# Design review: an antibody Fv against transthyretin-like protein 5

The target was transthyretin-like protein 5 from Caenorhabditis elegans.

Target sequence: LIGNTQSAGVRGKLICNGKPAVGVLVKLYDDDRGIDADDLMASGKTNGNGDFEISGHEDEVTPIDPKLNIYHDCNDGIKPCQRKFTIKIPDSYINKGKTVRNIYDAGVIQLAGSFPGEGRDCLH

Starting Fv, numbered sequentially along each chain: VH: QVQLVQSGAEVKKPGASVKVSCKASGYKFALQKMHWVRQAPGQGLEWMGYIDLLDGDTKYNEKFKGKATMTSDTSASTAYMELSSLRSDDTAVYYCARASDEDNGFHYWGQGTTVTVSS VL: DIVMTQSPSTLSASVGDRVTITCKASQSVDKYLAWYQQKPGKAPKLLISDANKLQSGVPSRFSGSGSGTEFTLTISSLQPDDFATYFCQQVRILPLTFGQGTKLEIK

A model of the two together, with the target as the first chain:
């Protein structure tokens, strides 16, 4: 079955203790619980100002469920694996087709804090 | 669907080098890390390191620093691992492997490349 | 480095038996533990991630349990297809490390 093409985009700024968090990996996923073996819609890293903007699309029979994973080492010392947490993209920011018309602004996120459901990642 | 296809078996003499390739299918695969794992004959598995195909960033298991060099060609969706100054104890099967998007384990593996180092 | 120790090294069992393989970590790996099956001449196959999350396409007779430093892989009713070597792997801390393996032999 060929699903409907849907897209989402997200932007934001990441800071660590008041300073830009540079080179932080961000990945945009469709949270369809593994029906599709590859849920990844986009990847990127924050620039010198801590800013990121990524967007992607997916073909799904049902509405996509976009989420943003952030992988960082703020307040993590020299530990080789990264802290990971997730932000859900609101359903109102899902677009028909490949073109993202409304990008979700996640705002300014202070990475020094704790996030519900936070984990660690050595693989992604 | 994601598939990892590795280059064929190699027989080398001590002191030579070898470059193993791992070609990925699937347009999203180039956005992921590629890991390398070795298995000496009759032995267990050893993680060697990874390369981030997004930007070429690498992490090596300290045991293999200086021995292994990981590179990639994003336009070809191919990761490479070069082994230098080969010795007989470098004889092993070398795998590329990738985690799935949602799981903390290596769901996708290449078929393995046997490297044999003998006089 | 986190040392992963499997036991037993070799296990002989009959079709229909319940078998258990253990994996101990030298320090806590929380839930970040994977189990693999490997048949001769083949790449490993991921069976379980996050200690107890069964992978798609893996028979339900396989299950995993544990957290922290002690983990088990259980096969509730052994089948002929289960002859293989099994590895655990911690994925909490680099370098990633595997157990030494458990060879499961069918009588």
């Amino acid at each position: 079955l060929i699903g409907n093409t849907q897209s989402a985009g997200v932007r934001g700024k990441l800071i660590c203790n008041g300073k830009p968090a540079v080179g932080v990996l961000v990945k945009l996923y469709d949270d369809d619980r593994g029906i599709d073996a590859d849920d990844l819609m986009a990847s990127g890293k924050t620039n010198g100002n801590g800013d990121f903007e990524i967007s992607g699309h997916e073909d799904e029979v049902t509405p996509i469920d976009p989420k943003l994973n952030i992988y960082h080492d703020c307040n993590d010392g020299i530990k080789p694996c990264q802290r990971k947490f997730t932000i859900k993209i609101p359903d109102s920011y899902i677009n028909k087709g490949k073109t993202v018309r409304n990008i979700y602004d996640a705002g300014v996120i202070q990475l020094a804090g704790s996030f519900p459901g936070e984990g660690r990642d050595c693989l992604h | 669907q994601v598939q990892l296809v590795q280059s064929g078996a190699e027989v080398k003499k001590p002191g030579a080098s070898v470059k193993v390739s791992c070609k990925a299918s699937g347009y999203k695969f180039a956005l992921q890390k590629m890991h390398w794992v070795r298995q000496a004959p009759g032995q267990g598995l050893e993680w060697m390191g990874y390369i981030d195909l997004l930007d070429g960033d690498t992490k090596y298991n300290e045991k293999f620093k200086g021995k292994a060099t990981m590179t990639s060609d994003t336009s070809a969706s191919t990761a490479y691992m070069e082994l230098s100054s080969l010795r007989s104890d470098d004889t092993a099967v070398y795998y590329c492997a990738r985690a799935s998007d949602e799981d903390n384990g290596f769901h996708y593996w290449g078929q393995g490349t046997t490297v044999t180092v003998s006089s | 480095d986190i040392v992963m120790t499997q036991s037993p090294s070799t296990l002989s069992a009959s079709v229909g038996d319940r078998v258990t393989i253990t994996c101990k970590a030298s320090q806590s790996v929380d839930k970040y533990l994977a189990w693999y099956q490997q048949k001769p001449g083949k790449a490993p196959k991921l069976l379980i991630s996050d200690a107890n999350k069964l992978q798609s396409g893996v028979p339900s007779r396989f299950s995993g349990s544990g957290s922290g430093t002690e983990f088990t892989l259980t096969i509730s009713s052994l089948q002929p297809d289960d002859f293989a070597t099994y590895f655990c792997q911690q994925v909490r801390i680099l370098p990633l490390t595997f157990g030494q393996g458990t060879k499961l032999e069918i009588k």

All structures and binding changes described here were predicted, not measured.

## Trial 1

VH D103E + VL L94Y was computed to be probably unfavorable. The Fv adopted a different pose, in which VH Glu103 lacked the aspartate's backbone hydrogen bond to target His124. VL Leu94 had rested against target Pro80, Cys81 and Cys122, whereas the tyrosine only grazed target Ile78. The shift made it hard to judge either side chain, and the starting design remained the baseline.

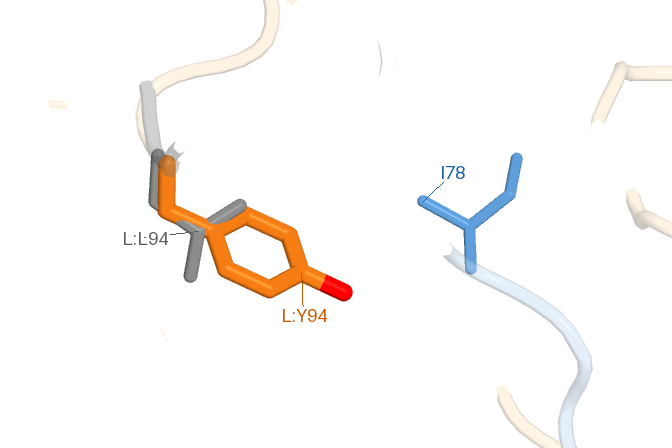
VL L94Y near target Ile78, with the old binder laid onto the new pose, the old side chain gray, the new one orange and the target blue. Dashes in these pictures mark polar contacts in a single prediction; the discussion ignores those that don't recur across predictions.

## Trial 2

VH Q32E + VH Y108I gave a predicted gain and became the baseline. In CDR-H1, Glu32 kept the glutamine's packing against target Leu40 and added a salt bridge to target Lys27. VH Tyr108 had only brushed target Ala37, and isoleucine made no lasting contact. The new charge pair may have helped, though neither replacement was tested alone.

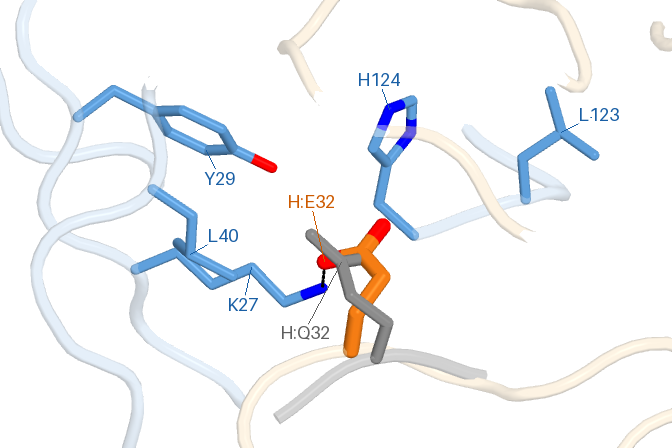
VH Q32E with target Lys27, Tyr29 and Leu40.

## Trial 3

VH S100G + VL R92Y left predicted binding about the same. In CDR-H3, Ser100 had hydrogen-bonded to the backbone of target Ala37 and Asp39 and leaned on Asp38; glycine instead bonded through its backbone to target His124. VL position 92 stayed marginal with either side chain. The exchanges apparently balanced, and the baseline stood.

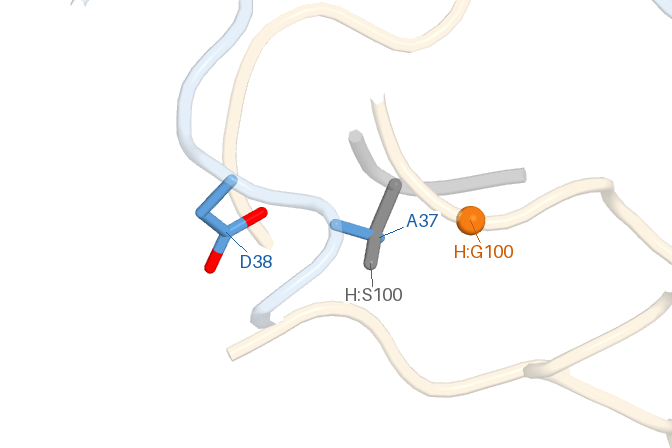
VH S100G beside target Ala37 and Asp38.

## Trial 4

VH H35Q + VH D55Y + VH K59L was computed to be roughly neutral and was not kept. VH Gln35 preserved the hydrogen bond to the backbone of target Leu123 but lost the histidine's packing. VH Tyr55 traded a salt bridge with target Lys45 for packing against Gly44 and Lys45, while VH Asp57 formed its own bridge to that lysine, perhaps compensating. VH position 59 had no stable contact in either form.

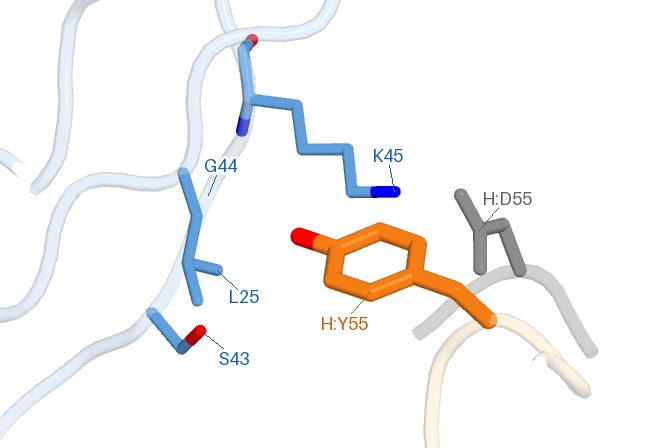
VH D55Y with target Ser43, Gly44 and Lys45.

## Trial 5

VH D103E + VL L94Y, now made on the trial 2 baseline, brought a slight predicted gain and was carried forward. VH Glu103 retained the backbone hydrogen bond to target His124. In CDR-L3, Tyr94 kept the leucine's packing against target Cys81 and Cys122 and added hydrogen bonds to the backbone of target Lys79 and Cys122. The same pair had shifted the pose in trial 1, so its value seemed to depend on the surrounding design.

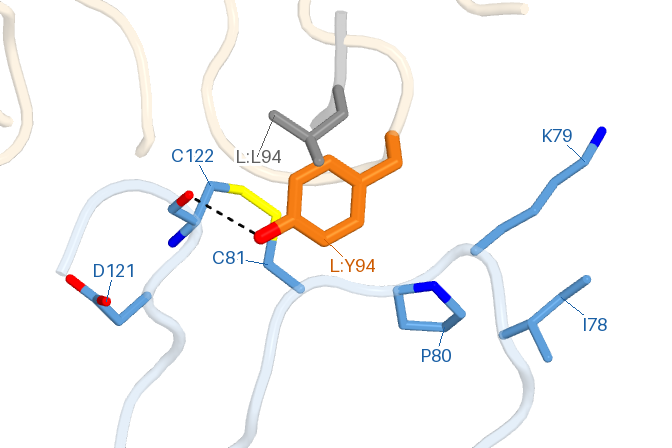
VL L94Y among target Lys79, Pro80, Cys81 and Cys122.

## Trial 6

VH E32H + VH L54Q + VL R92Y was computed to be favorable, setting a new baseline. VH His32 gave up the salt bridge to target Lys27, stayed against Leu40 and hydrogen-bonded to Asp38. VH Gln54 exchanged broad packing along the target strand for a contact and hydrogen bond at Ser43.

VL Tyr92 kept the backbone bond to target Cys81 and the packing against target Arg120, without placing a second positive charge there. Relief of that repulsion plausibly contributed; in trial 3, where R92Y accompanied no gain, the position had hardly been engaged.

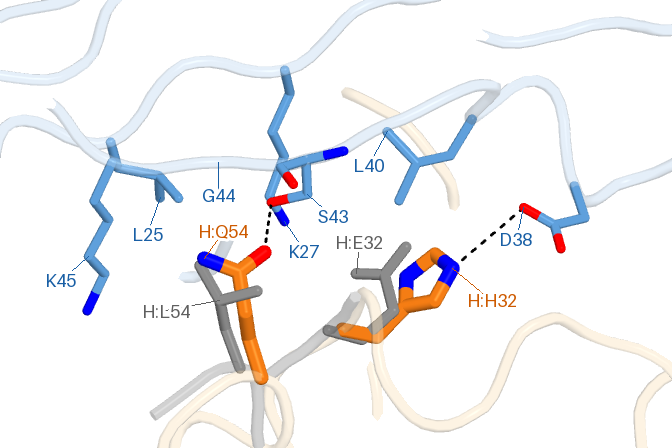
VH L54Q and VH E32H with target Lys27, Asp38, Leu40 and Ser43.

## Trial 7

VH L31V + VH K33S produced a large predicted loss and was discarded. VH Val31 still lay against target Leu40 and Ser43 but lacked the leucine's backbone hydrogen bond to target Lys27. VH Ser33 kept a hydrogen bond to target His124 while losing the packing supplied by the long lysine. VH Lys28 also lost its salt bridge to target Glu58, suggesting that the shorter side chains had unsettled CDR-H1 more widely.

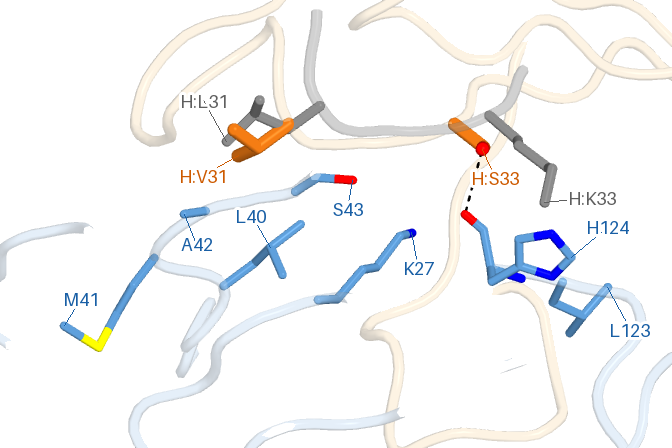
VH L31V and VH K33S with target Lys27, Leu40, Ser43 and His124.

## Trial 8

A predicted gain followed VH I108Y + VL I93Y, and both entered the baseline. VL Ile93 had touched target Lys79, and tyrosine extended that contact to Pro80. The restored VH Tyr108, like the isoleucine, had no persistent contact. Aromatic rings stack well against proline, making VL Tyr93 the more evident explanation, although an indirect effect of VH Tyr108 could not be excluded.

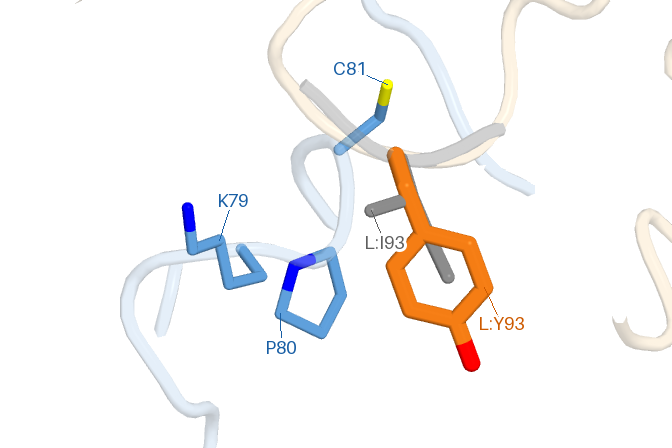
VL I93Y beside target Lys79, Pro80 and Cys81.

## Trial 9

VH Q54L + VH S100G was computed to be slightly favorable and was adopted. In CDR-H2, the returning Leu54 gave up the hydrogen bond to target Ser43 but again covered Ser43, Gly44 and Lys45. VH Gly100 made the same backbone bond to target His124 as serine had. Leucine may suit the open surface over a strand glycine, though its contribution was not isolated.

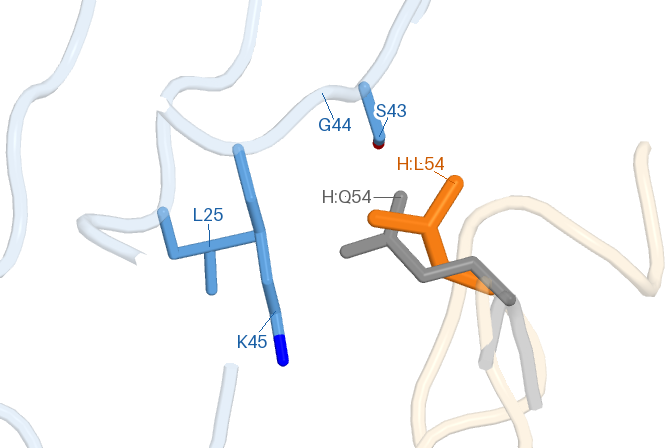
VH Q54L with target Leu25, Ser43, Gly44 and Lys45.

## Trial 10

VH F106W + VL L96W led to a predicted loss, leaving the baseline unchanged. VH Phe106 had packed against target Leu123, which the tryptophan scarcely reached. At VL position 96, contact moved from target Cys122 to Leu123. Two bulky indoles may have crowded this site and shifted the Fv, consistent with the loss of the salt bridge between VH Lys28 and target Glu58.

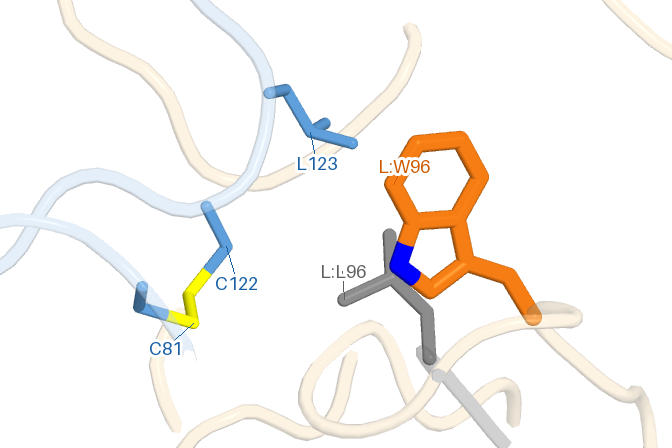
VL L96W with target Cys81, Cys122 and Leu123.

## Trial 11

VH K28I + VL Y92R was computed to be strongly unfavorable and was dropped. VH Lys28 had hydrogen-bonded to target Asp38 and Leu40 and paired with Glu58, while VL Tyr92 had engaged target Cys81 and Arg120. The variant could not be placed reliably, so its contacts were unknown. Removing a salt bridge and returning a positive charge near target Arg120 were both plausible causes.

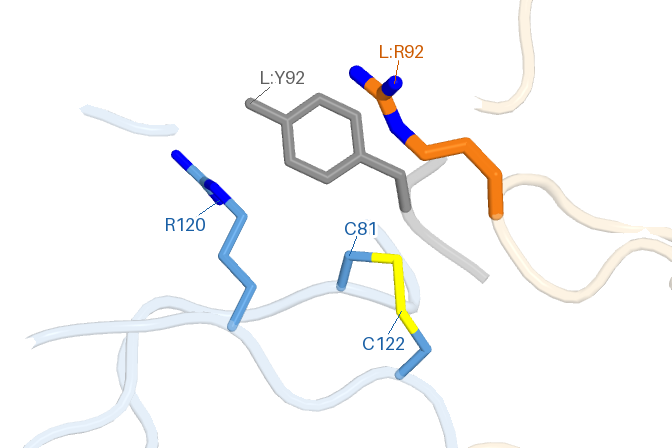
VL Y92R with target Cys81, Arg120 and Cys122.

## Trial 12

With VH D101H + VL Y94L came a large predicted loss, and the baseline held. VH Asp101 had sat close to the like charges of target Asp38 and Asp39. Histidine kept its packing and hydrogen-bonded to target Asp31 and Asp39, which looked locally attractive. However, neighboring VH Glu102 lost its salt bridge to target Lys67, and VL Leu94 lacked the tyrosine's hydrogen bonds to target Lys79 and Cys122. Either loss might have outweighed the charge relief.

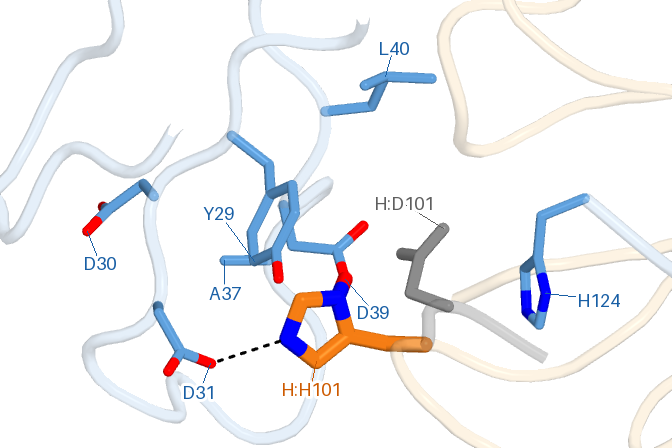
VH D101H among target Tyr29, Asp31 and Asp39.

## Trial 13

VH Y27D + VH L31Q was computed to be slightly unfavorable and was not retained. VH Gln31 preserved the leucine's contacts and added hydrogen bonds to target Ser43. VH Tyr27 had rested on target Asp38, whereas aspartate, an unlikely partner for another acid, made no stable contact. The extra hydrogen bonds apparently did not repay the lost packing or the cost of burying a polar group.

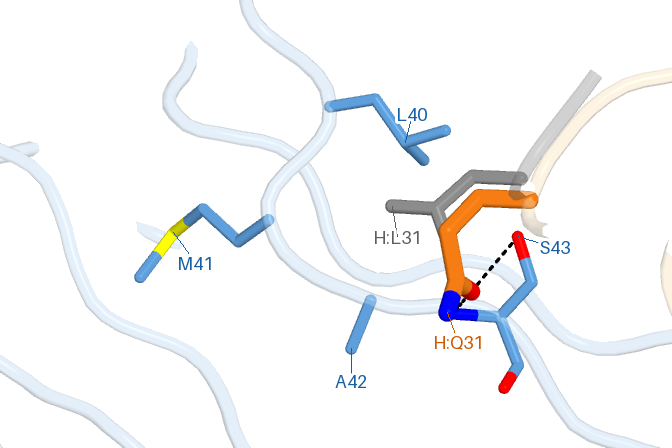
VH L31Q with target Leu40, Ala42 and Ser43.

## Trial 14

Predicted binding was essentially unchanged by VH E103T + VH F106Y, so the baseline stayed. VH Thr103 kept the bond to target His124, which used the binder's backbone and so probably asked little of the side chain. VH Tyr106 lay against target Leu123 as phenylalanine had, suggesting room for an added hydroxyl.

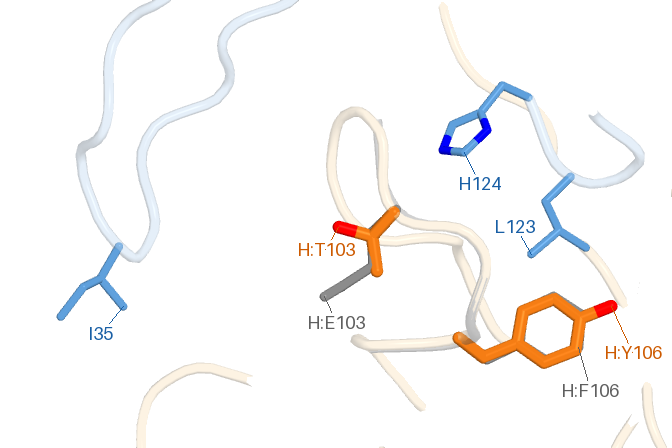
VH E103T and VH F106Y with target Ile35, Leu123 and His124.

## Trial 15

VH H32E + VH L53N + VH E103D gave a large predicted loss and was set aside. VH Glu32 regained the salt bridge to target Lys27, VH position 53 remained without a stable contact, and VH Asp103 kept the bond to target His124. These local contacts did not explain the result. The cost may have arisen elsewhere in CDR-H1, where VH Tyr27 left target Asp38 and VH Lys28 lost its bridge to target Glu58.

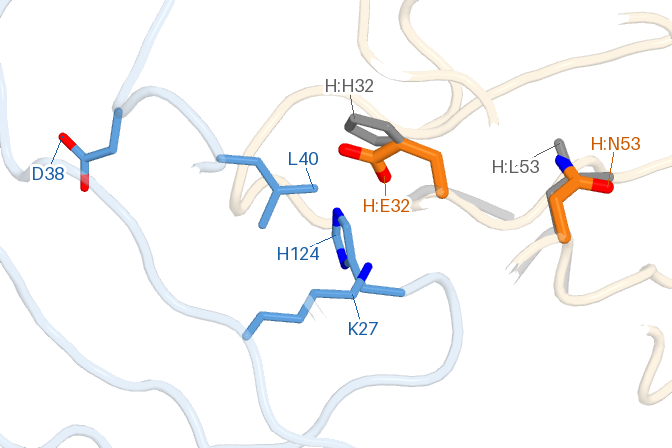
VH H32E and VH L53N with target Lys27, Asp38 and Leu40.

## The final design

The best design came from trial 9. It differed from the start by VH Q32H + VH S100G + VH D103E + VL R92Y + VL I93Y + VL L94Y, with a large predicted gain overall and a confidently modelled interface.

Final sequence: VH: QVQLVQSGAEVKKPGASVKVSCKASGYKFALHKMHWVRQAPGQGLEWMGYIDLLDGDTKYNEKFKGKATMTSDTSASTAYMELSSLRSDDTAVYYCARAGDEENGFHYWGQGTTVTVSS VL: DIVMTQSPSTLSASVGDRVTITCKASQSVDKYLAWYQQKPGKAPKLLISDANKLQSGVPSRFSGSGSGTEFTLTISSLQPDDFATYFCQQVYYYPLTFGQGTKLEIK

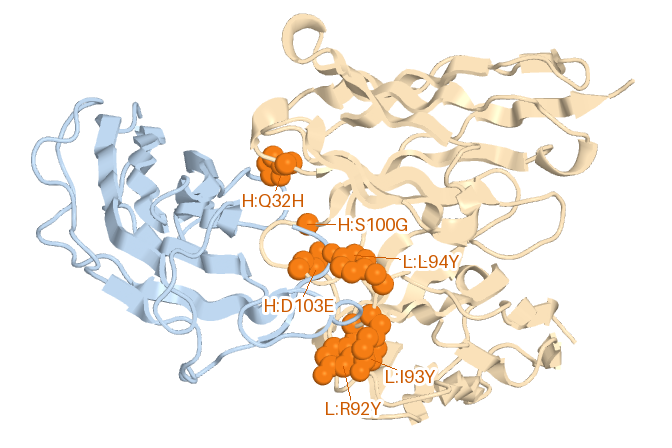
The final complex, with the target pale blue, the binder pale orange and side chains that differ from the start as orange spheres.

## What this target wants from a binder

On VL, the predictions favored tyrosines at positions 92, 93 and 94, combining packing and hydrogen bonds along target Lys79 to Cys81, Arg120 and Cys122. Target Leu123 was held by VH His35, Ala99 and Phe106 with VL Val91, and target His124 by the long VH Lys33 and the CDR-H3 backbone. Tyrosine at VH 106 and threonine at VH 103 were tolerated together.

Elsewhere on VH, the favored design placed Tyr27 against target Asp38, and Leu31, His32 and Leu54 along target Leu40 to Lys45. Complementary charges surrounded this packing: VH Lys28 met target Glu58, VH Asp52, Asp55 and Asp57 met target Lys45, and VH Glu102 met target Lys67 and Lys84.

The predictions disfavored shortening VH 31 and 33 together, paired tryptophans around target Leu123, and combinations that removed VH Lys28 or the tyrosine at VL 92 or 94. Because every trial combined replacements, these single-position preferences remain inferences. Overall, the predictions favored extending the CDR-L3 contacts while keeping CDR-H1 seated, over gaining a local hydrogen bond or salt bridge at the expense of neighboring contacts.